Q: A methionine lies on the face of a beta sheet in the target, a cupin type-1 domain-containing protein from Pseudomonadota. How does a 70-residue minibinder sit against it?

The target sequence is MAAALWFTTARLTIHLSQNDNADGLTLIEHHMAQGFAVPLHVHQDEDESFYILQGEVRMQIADEVRRLTPGDAITVPGGTPHSFRVVSPEARFLSMTTGGFEAMIRSLARPAETEGLPPQAEPTDAEVAALVAACAAHGIAFQGPAVA

The starting binder is QELSPEEQITAAEYALFFRANYFERQYRRIKDASGDGDGDEEEAEELYKRYMDTYNFLQEQLEKLKEELR

The predicted pose of the binder on its target:
Amino acid sequence: MAAALWFTTARLTIHLSQNDNADGLTLIEHHMAQGFAVPLHVHQDEDESFYILQGEVRMQIADEVRRLTPGDAITVPGGTPHSFRVVSPEARFLSMTTGGFEAMIRSLARPAETEGLPPQAEPTDAEVAALVAACAAHGIAFQGPAVA
Amino acid sequence: QELSPEEQITAAEYALFFRANYFERQYRRIKDASGDGDGDEEEAEELYKRYMDTYNFLQEQLEKLKEELR
């Protein structure tokens, strides 16, 4: 049973660690509440794919905005700006990456303290700064606000 | 928090699909960057061998999982 993590206001489970396979692949399950959003950002050294299990996600990829629902999949090539927002009461999706994302997650995440999502609170300035720094250390740069 | 049995099959299929696409992109980048030769071909061949060594095994494990969950 993979241990669940709390990362920002999401609950994550790393089902396959890049450290446990020869191809360096990471598979993560994400569980998020309504309104969860990731600002516009770029992964410099990895592709990031998404497969929606539950709920609805609005995703911006470059200049396009798409609505993703269960069964939808999309891959964002490295170097391509993207953002997303959970627009349903909750959402769950799988992601796969090959570079620094898992290490960034592990540098800031903490063991989940309960079965559910972490407290849903606005991040402090210090938490935002820590996220930006951890992302930068792992090849991920923020470029703007999340899709509305 | 826990993947259902159907979601476990989905996750495995998704992982294999992502891996195949990732390998093809990396292989293509190496081949397209090469104007000449043996070094780039050697890198591409190593990547291909690593991909193939595990692909058949993973495909077999996926089929076993699908049979167990039917």
């Amino acid at each position: 049973m993979a241990a669940a993590l709390w990362f920002t206001t999401a609950r994550l489970t790393i089902h396959l660690s890049q450290n446990d396979n020869a191809d360096g692949l990471t598979l993560i399950e994400h569980h998020m509440a309504q309104g969860f959003a990731v600002p516009l950002h770029v992964h410099q050294d990895e592709d990031e794919s998404f497969y929606i299990l539950q709920g609805e996600v609005r995703m911006q990829i470059a200049d396009e905005v798409r609505r993703l629902t269960p069964g939808d999949a999309i891959t964002v090539p490295g170097g391509t700006p993207h953002s997303f927002r959970v627009v349903s009461p909750e959402a769950r999706f799988l992601s796969m990456t090959t570079g620094g994302f898992e290490a960034m997650i592990r540098s800031l995440a903490r063991p989940a303290e309960t079965e559910g999502l972490p407290p849903q609170a606005e991040p402090t300035d210090a938490e935002v700064a820590a996220l930006v720094a951890a992302c930068a250390a792992h090849g991920i740069a923020f470029q703007g606000p999340a899709v509305a | 928090q826990e993947l259902s049995p159907e979601e476990q099959i989905t996750a495995a299929e998704y992982a294999l699909f992502f891996r195949a696409n990732y390998f093809e992109r990396q292989y293509r980048r190496i081949k397209d960057a090469s104007g000449d030769g043996d070094g780039d071909e050697e890198e591409a061949e190593e990547l291909y061998k690593r991909y193939m060594d595990t692909y058949n095994f993973l495909q077999e494990q996926l089929e076993k999982l699908k049979e167990e969950l039917r």

A: Every structure and binding outcome here is computed, and none is measured. That methionine is the target's Met96, part of a largely hydrophobic patch with Leu27, Tyr51 and Leu94. The binder's first helix lays Tyr14, Ala15 and Phe18 against it, while binder arginines pair with Asp23 and Asp47 in the target's loops.

Q: True or false: swapping the binder's Tyr14 to Val is predicted to favor binding.

A: False; it is predicted to disfavor binding strongly. Tyr14 lies across the hydrophobic patch and hydrogen bonds to target Ser49 and to the sheet's backbone. The mutant has no reliable placement on the target, probably because valine supplies neither the broad ring nor the hydroxyl.

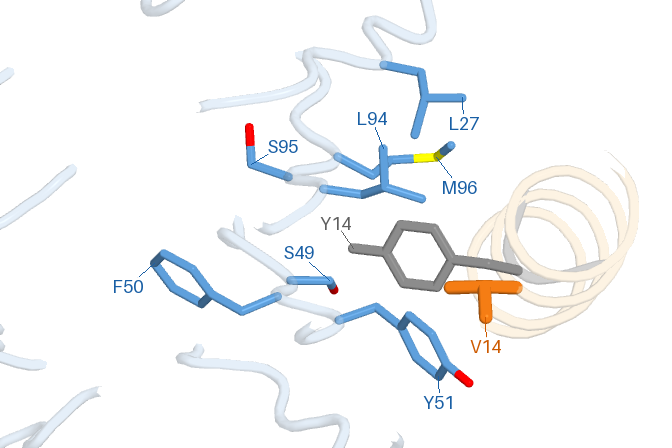
Tyr14 to Val, with the old side chain gray, the new one orange, and target residues including Ser49, Tyr51 and Met96 blue. These views use one predicted model apiece and draw its polar contacts as dashes; a bond that most other predictions lack is treated as absent in the text.

Q: Does Gln1 to Met hurt or help predicted binding?

A: It hurts. Gln1, in the binder's opening loop, rests against target Arg11, and with methionine the binding arrangement becomes uncertain. A polar residue may suit this charged edge better.

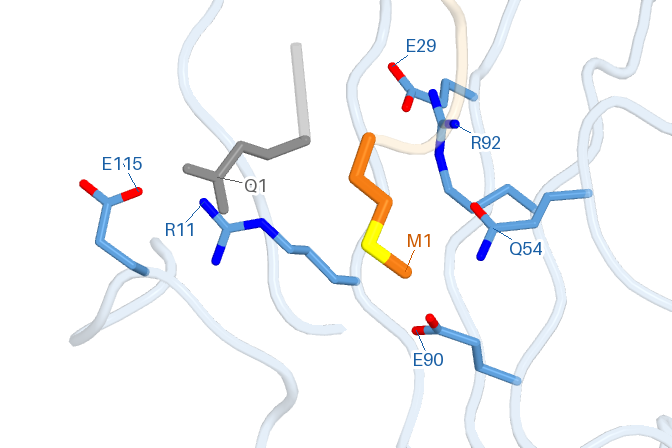
Gln1 to Met, overlaid on the earlier pose near target Arg11, Glu29 and Arg92.

Q: Estimate whether Glu7 to Lys with Tyr14 to Ile improves, impairs or maintains binding.

A: It likely impairs binding severely, and no dependable complex emerges. Glu7, on the first helix, forms a salt bridge with target Arg92, which lysine would tend to repel, and isoleucine cannot make the tyrosine's side-chain hydrogen bonds. Either swap could contribute.

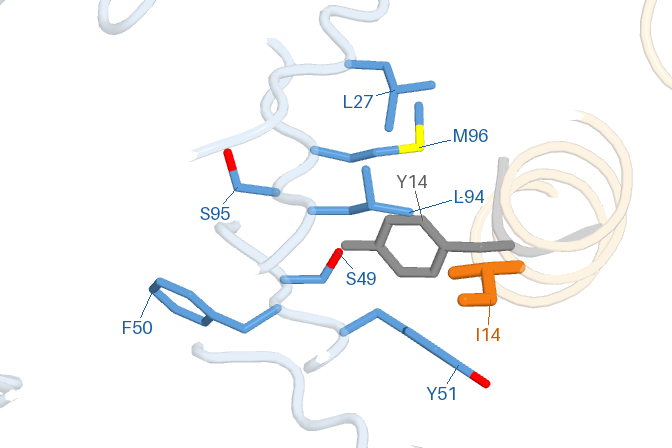
Tyr14 to Ile, overlaid on the earlier pose among target Ser49, Tyr51 and Met96.

Q: Is the Asn21 to Tyr mutant expected to keep, gain or lose binding?

A: It is expected to gain a great deal, and it becomes the working design. Asn21, on the first helix, has no consistent partner, whereas tyrosine lies against target Asp47 and Thr75 and hydrogen bonds to Asp47. That added reach apparently outweighs the loss of a salt bridge between binder Arg50 and target Asp23.

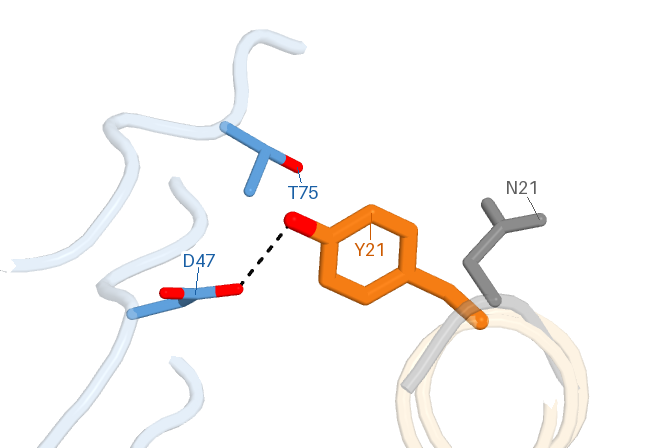
Asn21 to Tyr beside target Asp47 and Thr75.

Q: If we swap Glu7 to Asn and Arg19 to Glu, do we lose affinity?

A: No, predicted affinity rises, and both swaps join the working design. Asn7 still touches target Leu53 but gives up the salt bridge to Arg92. Glu19, further along the first helix, stays against target Asp23 and Leu25, trading a salt bridge to Asp23 for a like-charge encounter.

Those changes do not explain a gain. New contacts elsewhere may: binder Ala11, Tyr22 and Arg50 now meet target Leu94, Asp23 and Ala22, respectively. Neither swap can be credited alone.

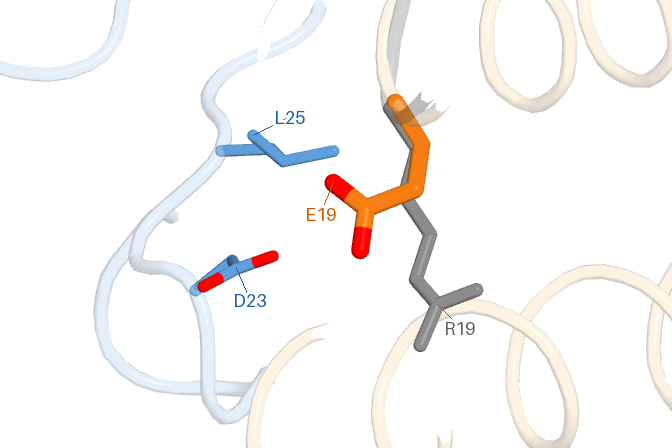
Arg19 to Glu beside target Asp23 and Leu25.

Q: True or false: relative to the working design, Ala11 to Ser with Phe18 to Leu would favor binding.

A: False; modelled binding is far weaker, with no trustworthy pose. Ala11 sits against target Leu94, and Phe18 spans target Leu25, Ser49, Met96 and Thr98. Serine brings polarity to a greasy contact and leucine offers less surface than the ring, so both are plausible causes.

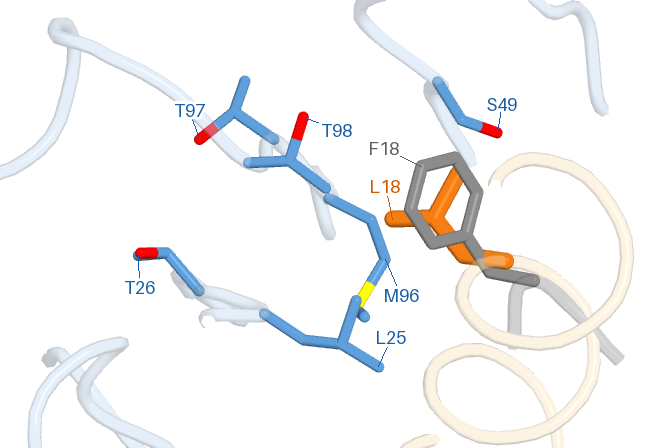
Phe18 to Leu, overlaid on the earlier pose near target Leu25, Met96 and Thr98.

Q: Say whether Thr54 to Arg hurts or helps.

A: It hurts predicted binding badly. Thr54, on the second helix, nestles against the target loop carrying Asn21, Asp23 and Leu25, and hydrogen bonds to the backbone of Asp23. The mutant finds no clear seat, suggesting that arginine is too long for this close fit.

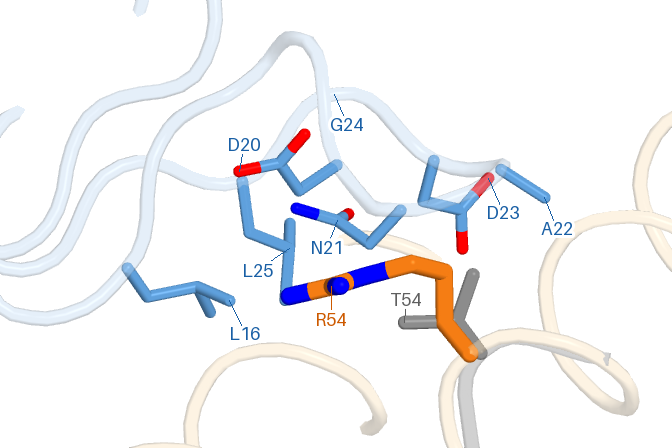
Thr54 to Arg, overlaid on the earlier pose near target Asn21, Asp23 and Leu25.

Q: Would you estimate that Tyr14 to Leu with Arg29 to Tyr improves, impairs or maintains binding?

A: It likely impairs binding greatly. The pair removes the tyrosine's hydrogen bonds to target Ser49 and Phe50, along with the charge that lets Arg29, on the first helix, pair with target Asp47. The mutant's position is unresolved, as is each swap's share of the damage.

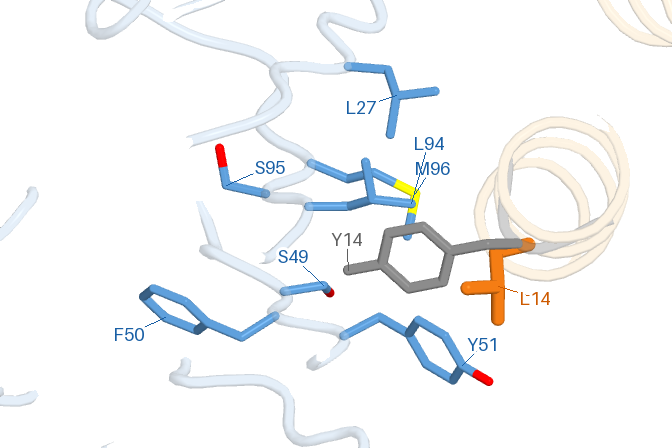
Tyr14 to Leu among target Ser49, Phe50, Tyr51 and Met96.

Q: Should the binder's Tyr51 to Val mutant keep, gain or lose binding?

A: It is predicted to lose binding. This second-helix position only grazes target Asp23 with either side chain, so its own contacts explain little. Binder Thr54 gains a hydrogen bond to that aspartate, but binder Tyr22 leaves target Leu25. Perhaps the ring helps hold neighboring side chains in place.

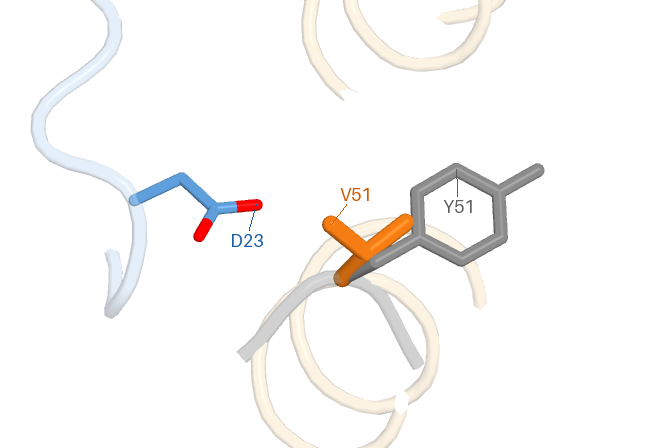
Binder Tyr51 to Val near target Asp23.

Q: If we swap Phe18 to Val and Thr54 to Tyr, do we lose affinity?

A: Yes, computed affinity falls sharply, and the complex is no longer well defined. Valine would cover less of the surface around target Met96, while tyrosine may crowd the target's Asp23 loop, where threonine fits closely. Their effects cannot be separated here.

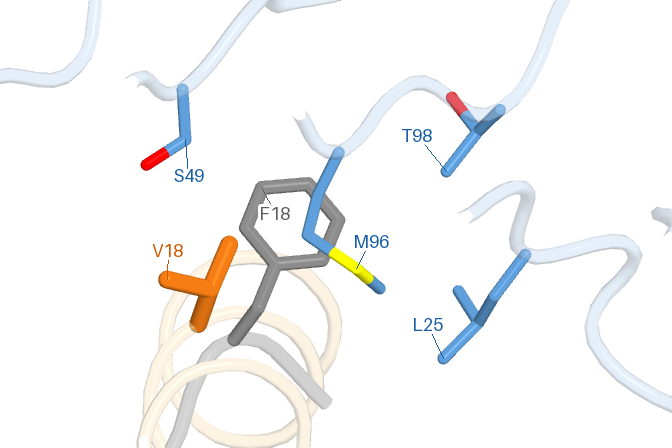
Phe18 to Val, overlaid on the earlier pose near target Leu25, Ser49, Met96 and Thr98.

Q: True or false: Leu3 to Gln with Ala11 to Met would favor binding.

A: False; the prediction is much poorer. Leu3, in the opening loop, touches target His15 and Glu29; glutamine keeps only His15, adding a hydrogen bond to it. Met11 reaches target His15 as well as Leu94. The binder shifts, however, and despite some fresh contacts, its Asn7, Thr10 and Tyr14 part from target Leu53, Tyr51 and Leu27, respectively. Local gains seem to cost the wider fit.

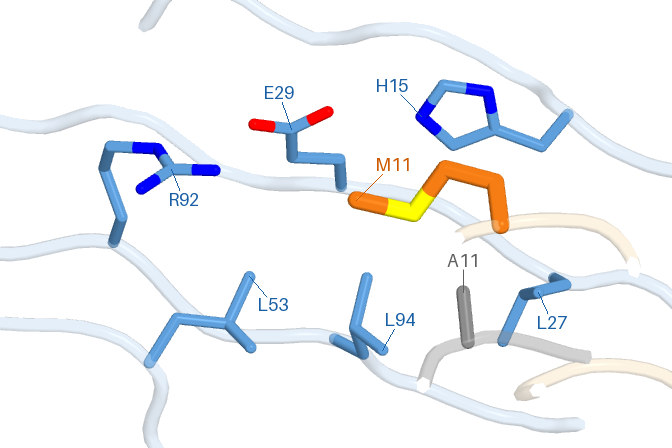
Ala11 to Met near target His15, Leu27 and Leu94.

Q: Does Glu2 to Leu with Leu3 to Phe hurt or help?

A: It hurts modelled binding greatly. Glu2 rests on target Met1, whereas leucine only brushes target Arg11 and Glu115. Phe3 keeps target His15 but loses Glu29. The binder moves, and its Asn7 and Phe57 come away from target Leu53 and Asn21. A greasier loop may be a poor match for this polar edge.

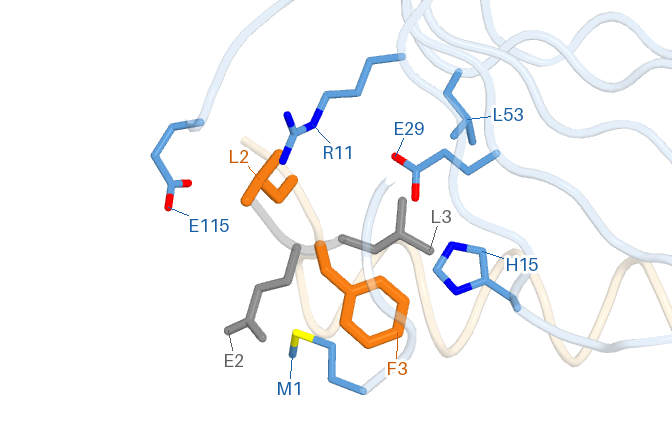
Glu2 to Leu and Leu3 to Phe near target Met1, Arg11, His15 and Glu29.

Q: Estimate the effect on binding of Thr10 to Tyr with Arg50 to Phe.

A: A large impairment is likely, with no convincing pose. Thr10, on the first helix, sits against target Tyr51, where another ring may not fit. Arg50, on the second, touches target Ala22 and again pairs with Asp23 in the working design, a salt bridge phenylalanine cannot make. Either change could be responsible.

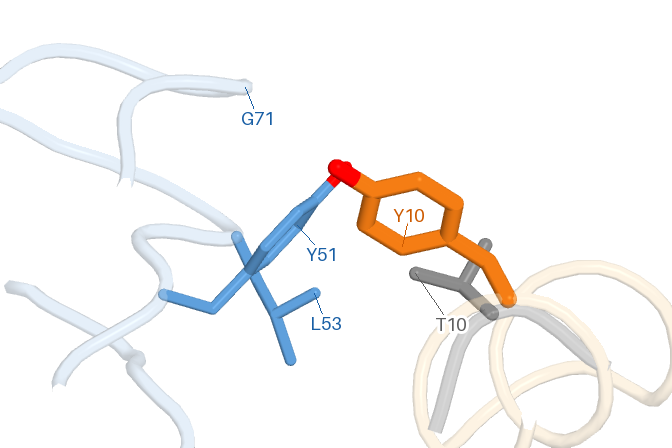
Thr10 to Tyr, overlaid on the earlier pose near target Tyr51, Leu53 and Gly71.

Q: Is a mutant with Gln1 to Ser and Tyr51 to Phe expected to keep, gain or lose binding?

A: It is expected to gain, and both swaps enter the working design. Gln1 has a backbone hydrogen bond with target Glu115; Ser1 bonds to target Glu29 instead. Binder Glu2 adds a backbone hydrogen bond with that same Glu29, and binder Tyr14 picks up target Ser95. Phe51 keeps a ring and still only skims target Asp23. The opening loop may be better anchored, though neither swap is isolated.

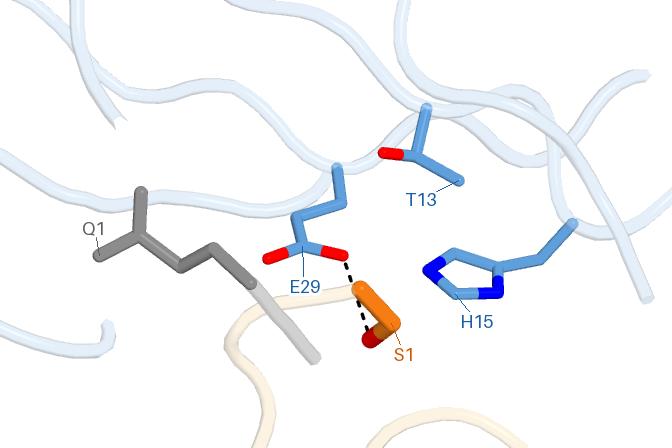
Gln1 to Ser, with the old binder overlaid on the new pose, near target Thr13, His15 and Glu29.

Q: If we swap Glu13 to Lys and Tyr21 to Arg, do we lose affinity?

A: Yes, predicted affinity drops steeply. Position 13, on the first helix, has no lasting target contact either way. Arg21 keeps none of the tyrosine's hold on target Asp47 and Thr75, despite a charge that might seem to suit aspartate. The binder shifts, and its opening loop loses the hydrogen bonds to target Glu29. Losing the ring is a plausible cause, but the charge reversal may matter too.

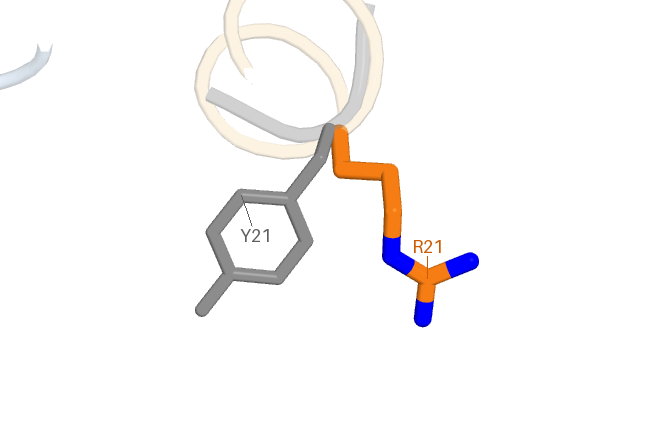
Tyr21 to Arg, with the old binder overlaid on the new pose and no target residue close enough to draw.

Q: True or false: Ala15 to Phe would favor binding.

A: False; it strongly disfavors binding in the prediction. Ala15 puts its methyl group directly against target Met96. The mutant cannot be placed with confidence, probably because a phenyl ring needs more room than exists between helix and sheet.

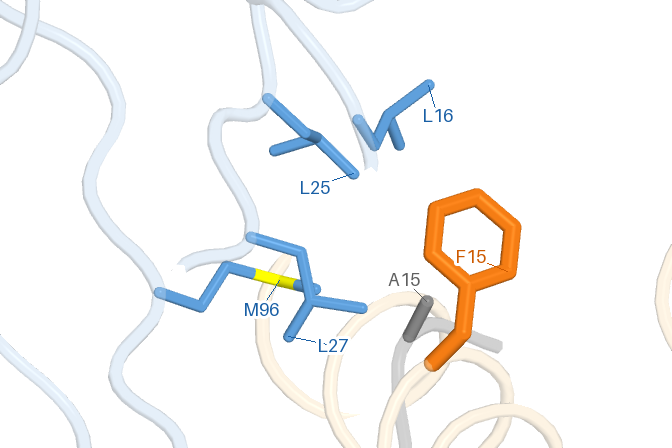
Ala15 to Phe near target Leu16, Leu25, Leu27 and Met96.

Q: Say whether Tyr14 to Leu, on its own, hurts or helps.

A: It hurts predicted binding. Leucine still touches target Tyr51 and Met96, but loses Leu27, Ser49, Leu94, Ser95 and the tyrosine's hydrogen bonds. Neighboring contacts rearrange, with binder Ala11 reaching target Leu27 and binder Tyr22 leaving target Leu25. A hydrophobic side chain evidently does only part of the tyrosine's job.

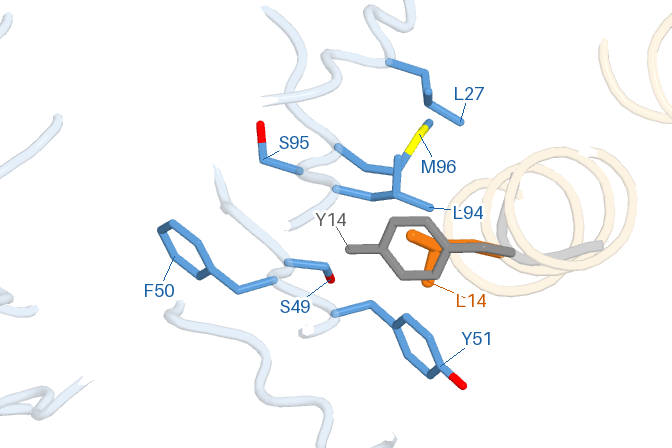
Tyr14 to Leu among target Leu27, Ser49, Tyr51 and Met96.

Q: Estimate whether Glu2 to Ser with Asn7 to Glu improves, impairs or maintains binding.

A: It likely maintains binding at about the same level, so the working design stays. Glu2 now forms salt bridges with target Arg11 and Arg92 and a hydrogen bond to His31. Serine instead hydrogen bonds with target Glu29 and Arg92, while Glu7 restores its own salt bridge to Arg92. Gains and losses may roughly cancel.

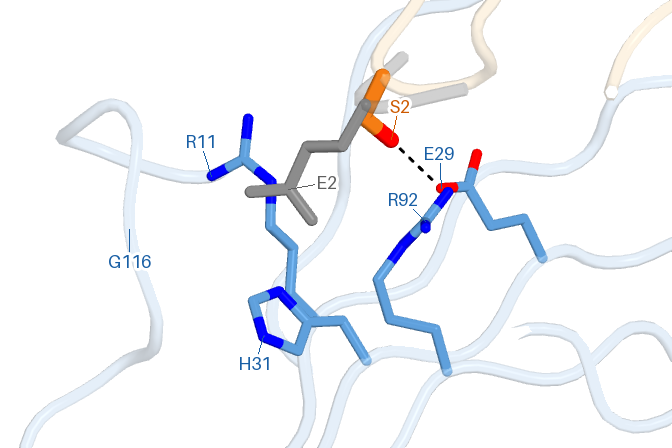
Glu2 to Ser near target Arg11, Glu29, His31 and Arg92.

Q: Is the Glu19 to Leu mutant expected to keep, gain or lose binding?

A: It is expected to lose heavily. Glu19 lies against target Asp23 and Leu25, so leucine might seem to relieve repulsion and add hydrophobic packing. Yet no reliable complex results, and the contacts do not explain why.

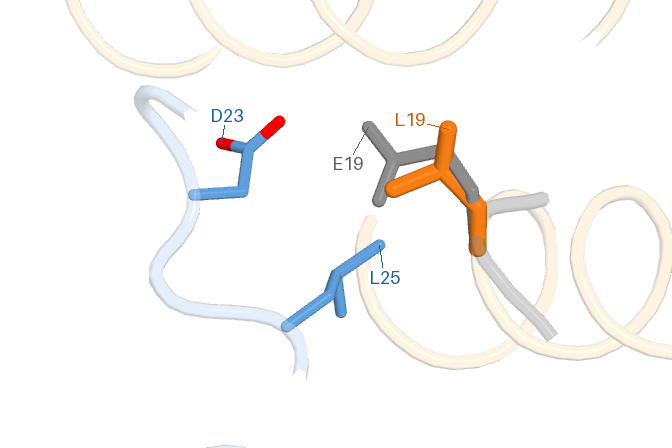
Glu19 to Leu beside target Asp23 and Leu25.

Q: Which design comes out best overall?

A: The one carrying Gln1 to Ser, Glu7 to Asn, Arg19 to Glu, Asn21 to Tyr and Tyr51 to Phe. Its predicted binding is far better than the starting binder's, and its interface is modelled with confidence.

Its sequence is SELSPENQITAAEYALFFEAYYFERQYRRIKDASGDGDGDEEEAEELYKRFMDTYNFLQEQLEKLKEELR

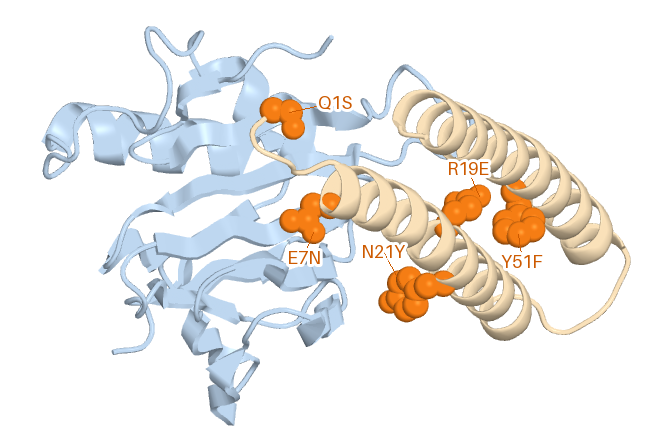
The final complex, with the target pale blue, the binder pale orange and side chains that differ from the start as orange spheres.

Q: What does this target want from a binder?

A: The predictions favor aromatic residues along the first helix. Tyr14 covers the target's hydrophobic sheet and hydrogen bonds around Ser49, and Tyr21 reaches target Asp47 and Thr75. Phe18 over target Met96 also appears to matter, though that evidence comes only from paired swaps. Close approaches favor compact residues: Ala15, Thr54 and possibly Thr10 and Ala11.

At the rim, the favored design has polar residues at binder positions 1 and 2, Glu19, arginines facing the target's aspartates, and a ring at binder position 51. The predictions argue against aliphatic replacements for Tyr14, bulk at binder positions 15 and 54, and greasy side chains at positions 1 and 19.